Changing a nanobody against a Burkholderiaceae carrier domain-containing protein

The target, a carrier domain-containing protein from Burkholderiaceae, has the sequence: MRQEIRDIINRAIDSQETLLPAAVDRSAGDATPIFGEGAPFDSMGLVSLIVQIEEMVESETGTAITLVSEKAMSAHRSPFATISSLGEFIESLLLEDARV

The starting nanobody has the sequence: EVQLVESGGGLVQPGGSLRLSCAASGRTEGISRAGWFRQAPGQEREFVALIIVSYGSTDYSDSAKGRFTISRDNAKNTVYLQMNSLKPEDTGVYFCAARGFDGGTYTYWGQGTQVTVSS

The two are predicted to dock like this:
Amino acid sequence: MRQEIRDIINRAIDSQETLLPAAVDRSAGDATPIFGEGAPFDSMGLVSLIVQIEEMVESETGTAITLVSEKAMSAHRSPFATISSLGEFIESLLLEDARV
Amino acid sequence: EVQLVESGGGLVQPGGSLRLSCAASGRTEGISRAGWFRQAPGQEREFVALIIVSYGSTDYSDSAKGRFTISRDNAKNTVYLQMNSLKPEDTGVYFCAARGFDGGTYTYWGQGTQVTVSS
Repeated sequence: MRQEIRDIINRAIDSQETLLPAAVDRSAGDATPIFGEGAPFDSMGLVSLIVQIEEMVESETGTAITLVSEKAMSAHRSPFATISSLGEFIESLLLEDARV
Repeated sequence: EVQLVESGGGLVQPGGSLRLSCAASGRTEGISRAGWFRQAPGQEREFVALIIVSYGSTDYSDSAKGRFTISRDNAKNTVYLQMNSLKPEDTGVYFCAARGFDGGTYTYWGQGTQVTVSS
């Protein structure tokens, strides 16, 4: 996973932490849970986080990505489970259709 | 407002290597991604490789994977294509291309550099 993508995810988490009961424990690094059992974000928090990530990615790369899509919903493994899975999904969308 | 100049093309035997350079000048801070395309005589221009400037993420065509590497030197505003294990089918004119942050397609193009792979 690219460091710049890791940084975007962590900066988005930083901005959302004021809405959470506690700071997100990121000691697991890229394996840090985001959404799901025992994870810090509920459904509403996740939506806020991904909207912010979409905006940051577009501003920094000129590429509009959509994290909540049929592709995300049809995946065998949720892309929103950890920093790692989210980062890999972001990069895959970013490179999609970049060839034209 | 952005100018791209390719260099490094030439004649090489099959199995050889070449490194192409693409020097960017002008308002280069407005470039969001850069890439290499190639065109053989009588063929449509085809994608070879790209790099997303801010993130350094790269992608390759199926024919380039494992043999070619795109990279960028931020200090020099220069994009490189290292081409290894060259084959006769790699012959063509190689173009550097770039686009801004406004979406759409590649709008800045170099003049091209000839790569010929022949025994």

The site includes helical stretches of the target at Glu4 and Ile5, Glu58 to Thr61, and Glu91 to Ala98, with Arg2, Gly62, Arg99 and Val100 in neighboring loops. Residues are numbered sequentially along each chain, without an antibody numbering scheme. All structures, and all judgments of whether binding rises, falls or holds, come from computation rather than measurement. Each design is compared with the parent sequence, meaning the best one so far.

What happens on changing glycine 104 to lysine in CDR3? Predicted binding is essentially unchanged, and the parent sequence stays. The glycine makes no steady contact, the lysine only grazes the target's Val100, and the binder's Thr105 loses its packing against that valine. The new charge finds no partner.

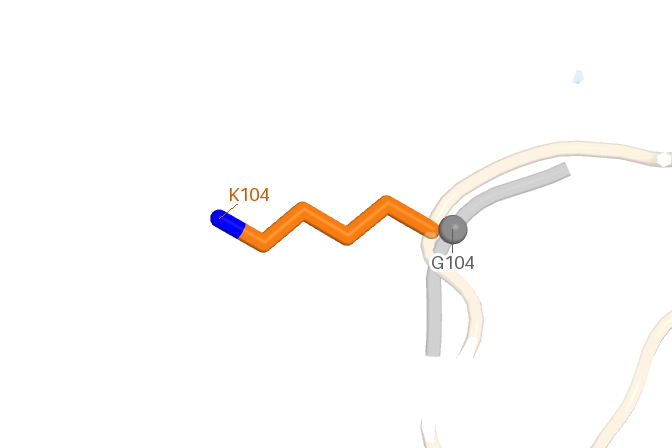
Glycine 104 to lysine, with no target residue near enough to draw; close-ups show old side chains in gray, new ones in orange and target residues in blue. Each close-up shows one of several predicted models, with close polar atoms joined by dashes; the text goes by what most predictions agree on, which may be fewer bonds.

How does changing phenylalanine 101 to arginine, also in CDR3, affect the design? Predicted affinity decreases, so the change is dropped. The phenylalanine rests against the target's Thr61 and Gly62, while the arginine design has no reliable modelled position. Losing the ring's packing may be the cost.

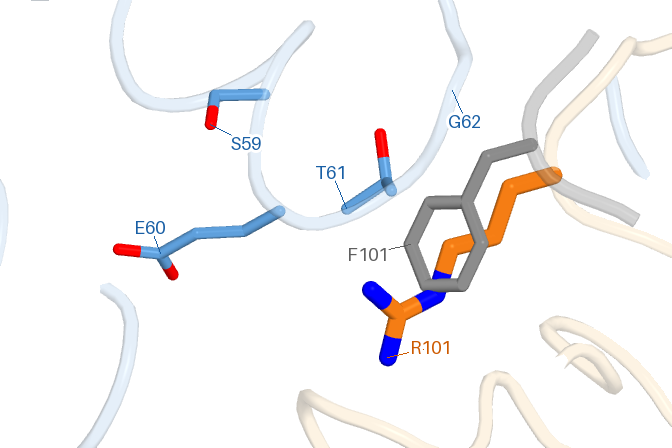
Phenylalanine 101 to arginine, beside target Ser59 to Gly62.

What about leucine 50 to tyrosine with aspartate 59 to glutamate, both in CDR2? This design ranks lower and is set aside. In the parent sequence, Leu50 lies against the target's Ala98 and Arg99, while Asp59 touches its Leu95 and forms a salt bridge with that same arginine. The new complex is too uncertain to show whether the polar ring or the longer acid fits poorly.

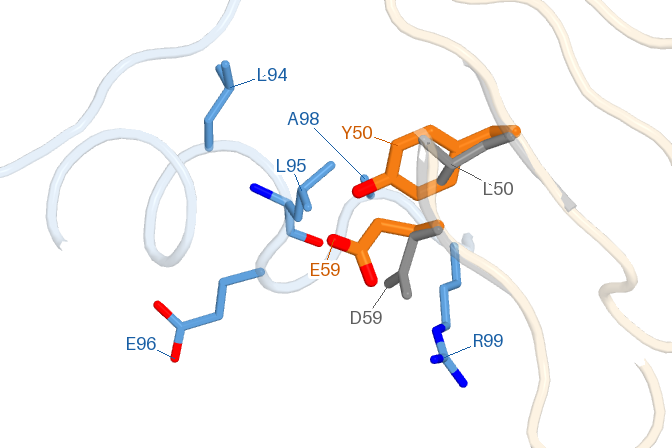
Leucine 50 to tyrosine and aspartate 59 to glutamate, overlaid on the parent's pose near target Leu95, Ala98 and Arg99.

What follows from changing glycine 56 to aspartate and serine 57 to aspartate in CDR2? The pair is predicted to diminish binding and is not kept. The Gly56 backbone hydrogen-bonds to the target's Arg2, and Ser57 to its Glu91. No dependable pose emerges for the new design, but two added acids could be repelled by the target's Glu4 and Glu91.

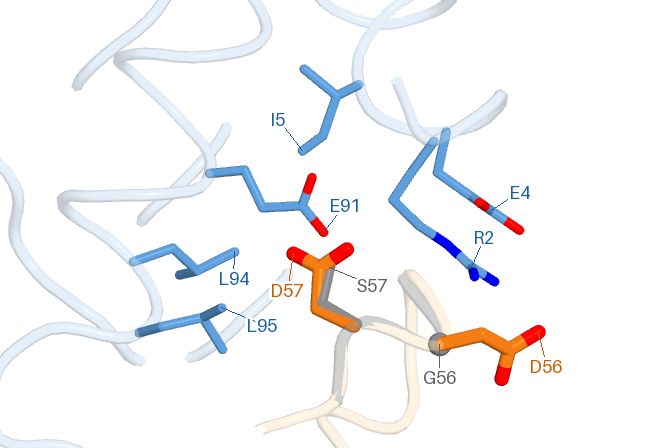
Glycine 56 and serine 57 each to aspartate, overlaid on the parent's pose near target Arg2, Glu4 and Glu91.

How does serine 32 to asparagine in CDR1 fare? Predicted binding is reduced, and the serine stays. It only brushes the target's Thr61, and the asparagine design cannot be placed with confidence. So faint a contact does not explain the loss.

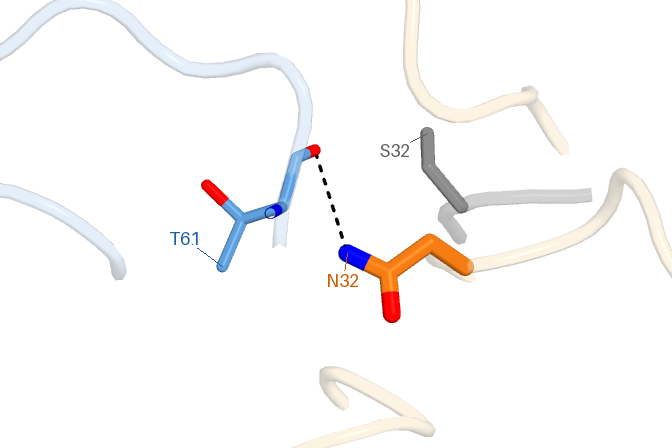
Serine 32 to asparagine, beside target Thr61.

What is the effect of leucine 50 to phenylalanine with tyrosine 55 to valine in CDR2? Predicted affinity increases, and this becomes the parent sequence. Phe50 packs against the target's Leu95 and Ala98, where leucine met Ala98 and Arg99. Tyr55 reached the target's Glu4, Ile5, Ile8, Glu60, Thr61 and Leu94, with hydrogen bonds to Arg2 and Glu60; valine retains only the packing on Glu4 and Thr61. The binder's Thr105 also leaves the target's Val100, and its Tyr106 loses a hydrogen bond to the Ala98 backbone. A design can thus rank higher while shedding contacts. A nonpolar ring plausibly suits the leucine and alanine patch, though neither change is tested alone.

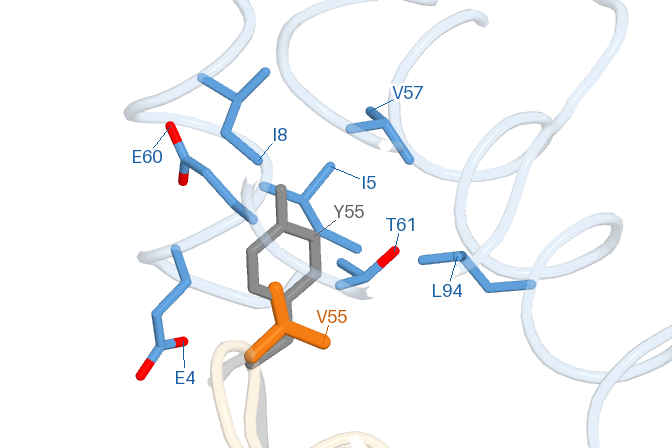
Tyrosine 55 to valine, among target residues including Glu4, Ile5, Glu60 and Thr61.

What does serine 54 to tyrosine do in CDR2? Predicted affinity decreases sharply, and the change is discarded. The serine hydrogen-bonds to the backbone of the target's Glu60, whereas the tyrosine design has no trustworthy pose. There may be too little room for a ring so close to the target's main chain.

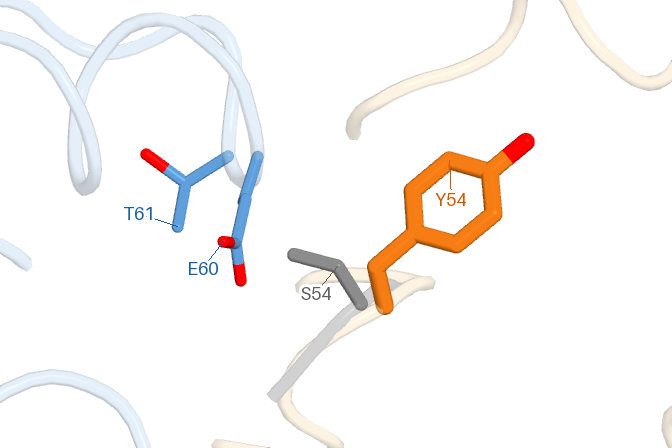
Serine 54 to tyrosine, overlaid on the parent's pose beside target Glu60 and Thr61.

What happens when arginine 33 to isoleucine in CDR1 accompanies phenylalanine 101 to arginine? Predicted binding is improved, and both changes carry forward. Ile33 keeps the packing on the target's Ala98 but gives up a hydrogen bond to its Thr63 and a salt bridge with its Asp97. Arg101 still touches the target's Gly62 and now hydrogen-bonds to the backbone of Ser59 and Glu60. The carbonyls exposed at a helix's end are natural partners for arginine. CDR2 shifts too, with Ile52 and Ser57 gaining the target's Leu95 as Ile52 and Val55 leave its Thr61. Since Arg101 alone ranked lower earlier, its value seems to depend on Ile33, the intervening CDR2 changes, or both.

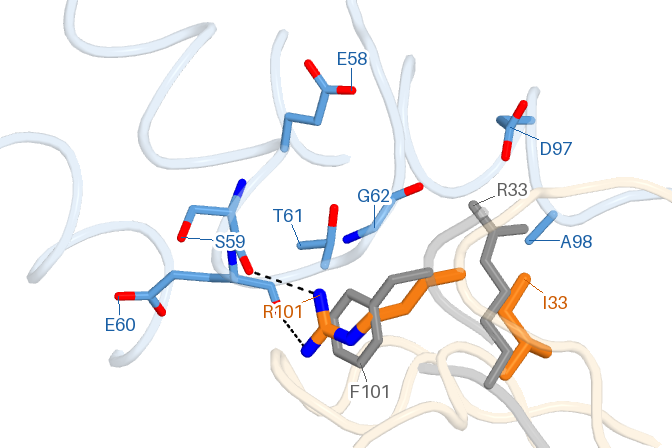
Arginine 33 to isoleucine and phenylalanine 101 to arginine, with target Glu58 to Gly62, Asp97 and Ala98.

What if the next change is arginine 101 to glutamate? The design ranks far lower, so arginine remains. Its hydrogen bonds and packing vanish, leaving glutamate without a steady contact, and the binder's Arg99 loses its salt bridge with the target's Asp97. Glutamate cannot donate hydrogen bonds to carbonyls and is probably unwelcome near the target's Glu58 and Glu60.

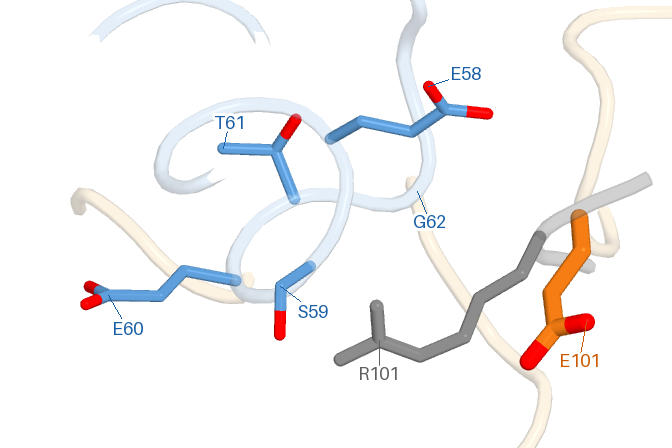
Arginine 101 to glutamate, beside target Glu58 to Gly62.

How does serine 54 to arginine combine with serine 57 to aspartate? Predicted binding is greatly reduced, and both serines stay. They hydrogen-bond to the target's Glu60 backbone and Glu91, respectively, and Ser57 also touches its Leu95. The new pose is uncertain. Crowding at 54 and repulsion at 57 would both fit earlier results, but cannot be separated here.

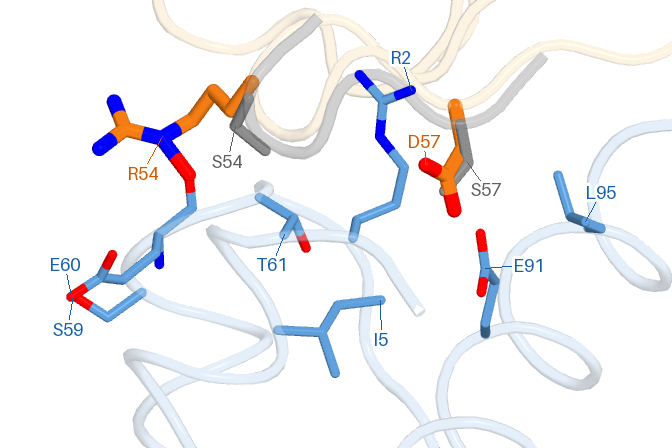
Serine 54 to arginine and serine 57 to aspartate, with target residues including Glu60, Thr61, Glu91 and Leu95.

What does glycine 104 to lysine do in the current parent sequence? It is predicted to boost binding and is adopted. Where glycine has no steady contact, lysine forms a salt bridge with the target's Asp97. The binder's Arg101 also trades its backbone partner Glu60 for Glu58. This change was neutral earlier, so the intervening ones may have made Asp97 accessible, perhaps by removing the binder's Arg33, which had paired with it.

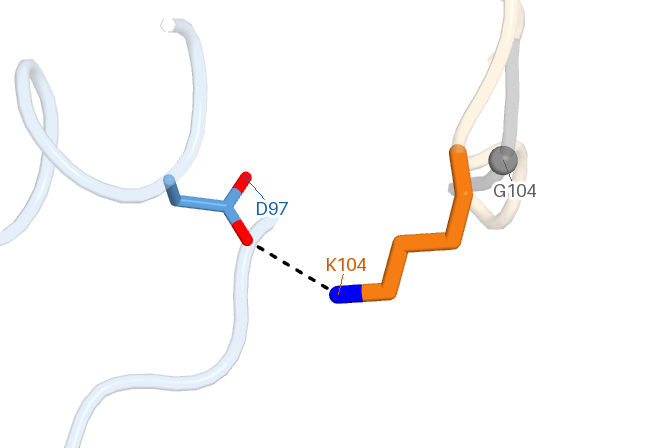
Glycine 104 to lysine, beside target Asp97.

What comes of arginine 99 to glycine with tyrosine 106 to histidine in CDR3? Predicted affinity decreases steeply, and neither is retained. The binder's Arg99 engages both the side chain and backbone of the target's Asp97 and packs on its Ala98, which Tyr106 scarcely reaches. Glycine cannot replace those side-chain contacts, but with two changes and no reliable pose, the cause stays open.

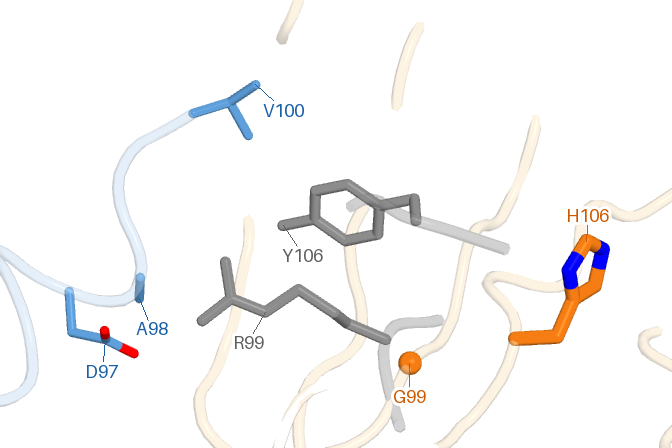
Arginine 99 to glycine and tyrosine 106 to histidine, overlaid on the parent's pose near target Asp97, Ala98 and Val100.

And tyrosine 106 to threonine on its own? This design ranks far lower, leaving the parent sequence in place, and its pose is unresolved. The tyrosine's slight contact with the target's Ala98 cannot account for that; it may instead support the shape of CDR3. The preceding loss therefore cannot be assigned to the arginine change alone.

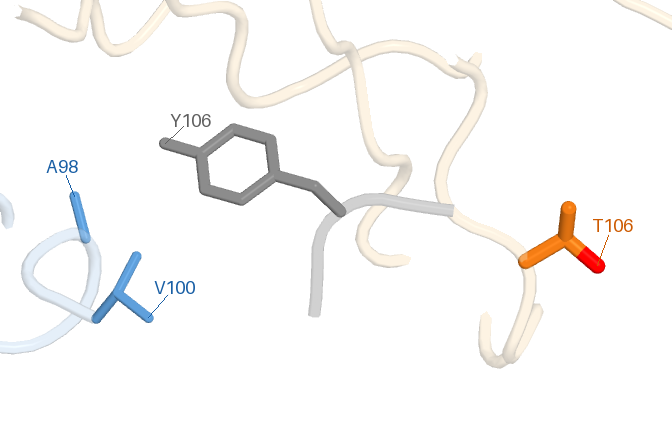
Tyrosine 106 to threonine, overlaid on the parent's pose near target Ala98 and Val100.

How does isoleucine 33 to histidine fare with arginine 101 to phenylalanine? The pair is predicted to diminish binding greatly and is dropped. His33 keeps the contact with the target's Ala98 and adds a hydrogen bond to its Thr63. Phe101 packs on the target's Thr61 and Gly62 but cannot bond to the Glu58 and Ser59 backbone as arginine does. CDR2 moves back toward Thr61, with Ile52 and Ser57 leaving the target's Leu95. This largely restores the older arrangement, suggesting that Ile33 and Arg101 together support a more favorable one.

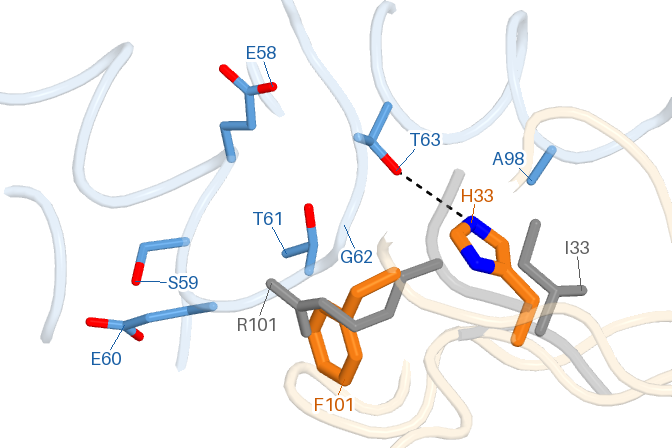
Isoleucine 33 to histidine and arginine 101 to phenylalanine, with target Glu58 to Thr63 and Ala98.

What about glycine 56 to aspartate with aspartate 102 to glutamine in CDR3? Predicted binding is reduced, so the parent sequence stands. Gln102 hydrogen-bonds to the target's Glu58 and Gly62, where aspartate only skimmed Gly62. Asp56 preserves the backbone bond to the target's Arg2 but puts a negative charge near its Glu4. That repulsion may outweigh the new bonds, consistent with the earlier Asp56 design, though neither change is isolated.

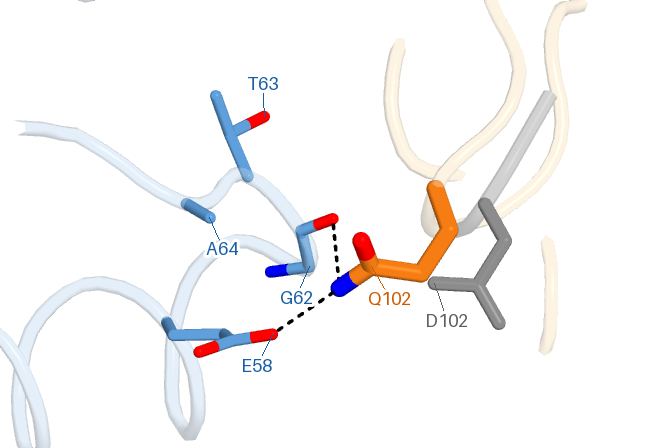
Aspartate 102 to glutamine, beside target Glu58, Gly62, Thr63 and Ala64.

What is the result of serine 54 to alanine? Predicted affinity increases, and this is the new parent sequence. The hydrogen bond to the target's Glu60 backbone gives way to packing on its Thr61, and the binder's backbone bond to the target's Arg2 passes from Gly56 to Val55. The binder's framework Arg72 also comes near that like-charged arginine. Together with the tyrosine and arginine designs, this suggests that small size matters more at 54 than the hydroxyl does.

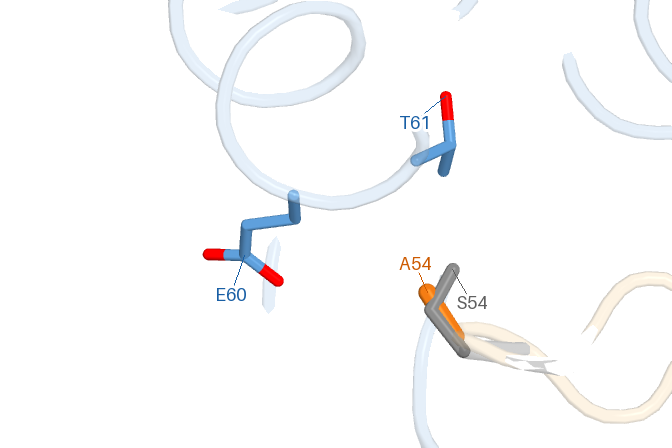
Serine 54 to alanine, beside target Glu60 and Thr61.

How does alanine 34 to valine in CDR1 compare? It ranks about the same, and alanine stays. Neither residue makes steady contact with the target, which fits the lack of effect.

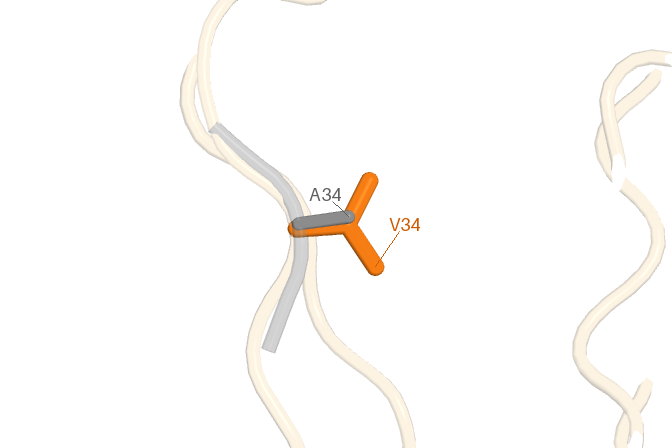
Alanine 34 to valine, with no target residue near enough to draw.

The best design overall carries Ile33, Phe50, Ala54, Val55, Arg101 and Lys104. It ranks far higher than the start and has a confidently modelled interface. Its sequence is: EVQLVESGGGLVQPGGSLRLSCAASGRTEGISIAGWFRQAPGQEREFVAFIIVAVGSTDYSDSAKGRFTISRDNAKNTVYLQMNSLKPEDTGVYFCAARGRDGKTYTYWGQGTQVTVSS

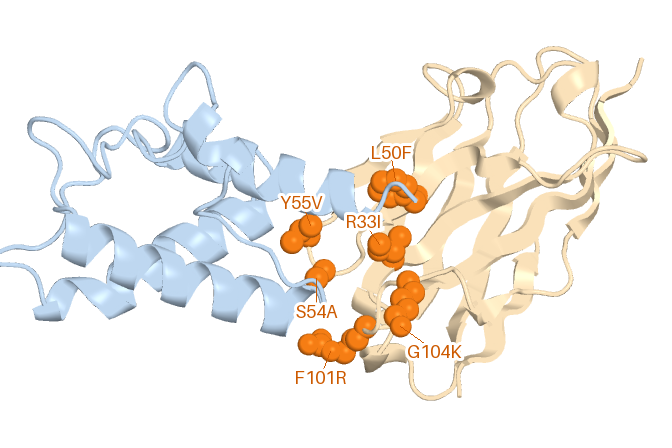
The final complex, with the target in pale blue, the binder in pale orange and side chains that differ from the start as orange spheres.

The predictions favor a nonpolar center, with the binder's Ile33, Phe50 and Ile52 covering the target's Leu94, Leu95 and Ala98. Beside it they favor compact side chains: Ala54 against the target's Thr61, Val55 against its Glu4 and Ile5, and Ser57 bonding to its Glu91.

Around that center, the predictions favor matched charges and hydrogen bond donors. In the best design, the binder's Arg101 meets the target's Glu58 and Ser59 backbone, its Arg99 pairs with target Asp97, its Arg72 with target Glu4, and its Asp59 with target Arg99. Arg101 and Lys104 are favored only alongside other changes, and the lysine's salt bridge is not among the contacts in the final model.

The predictions argue against bulk at binder position 54, an acid at 101 and replacing Tyr106 or, with asparagine, Ser32. They also disfavor acids at 56 and 57, though these appear only in paired changes.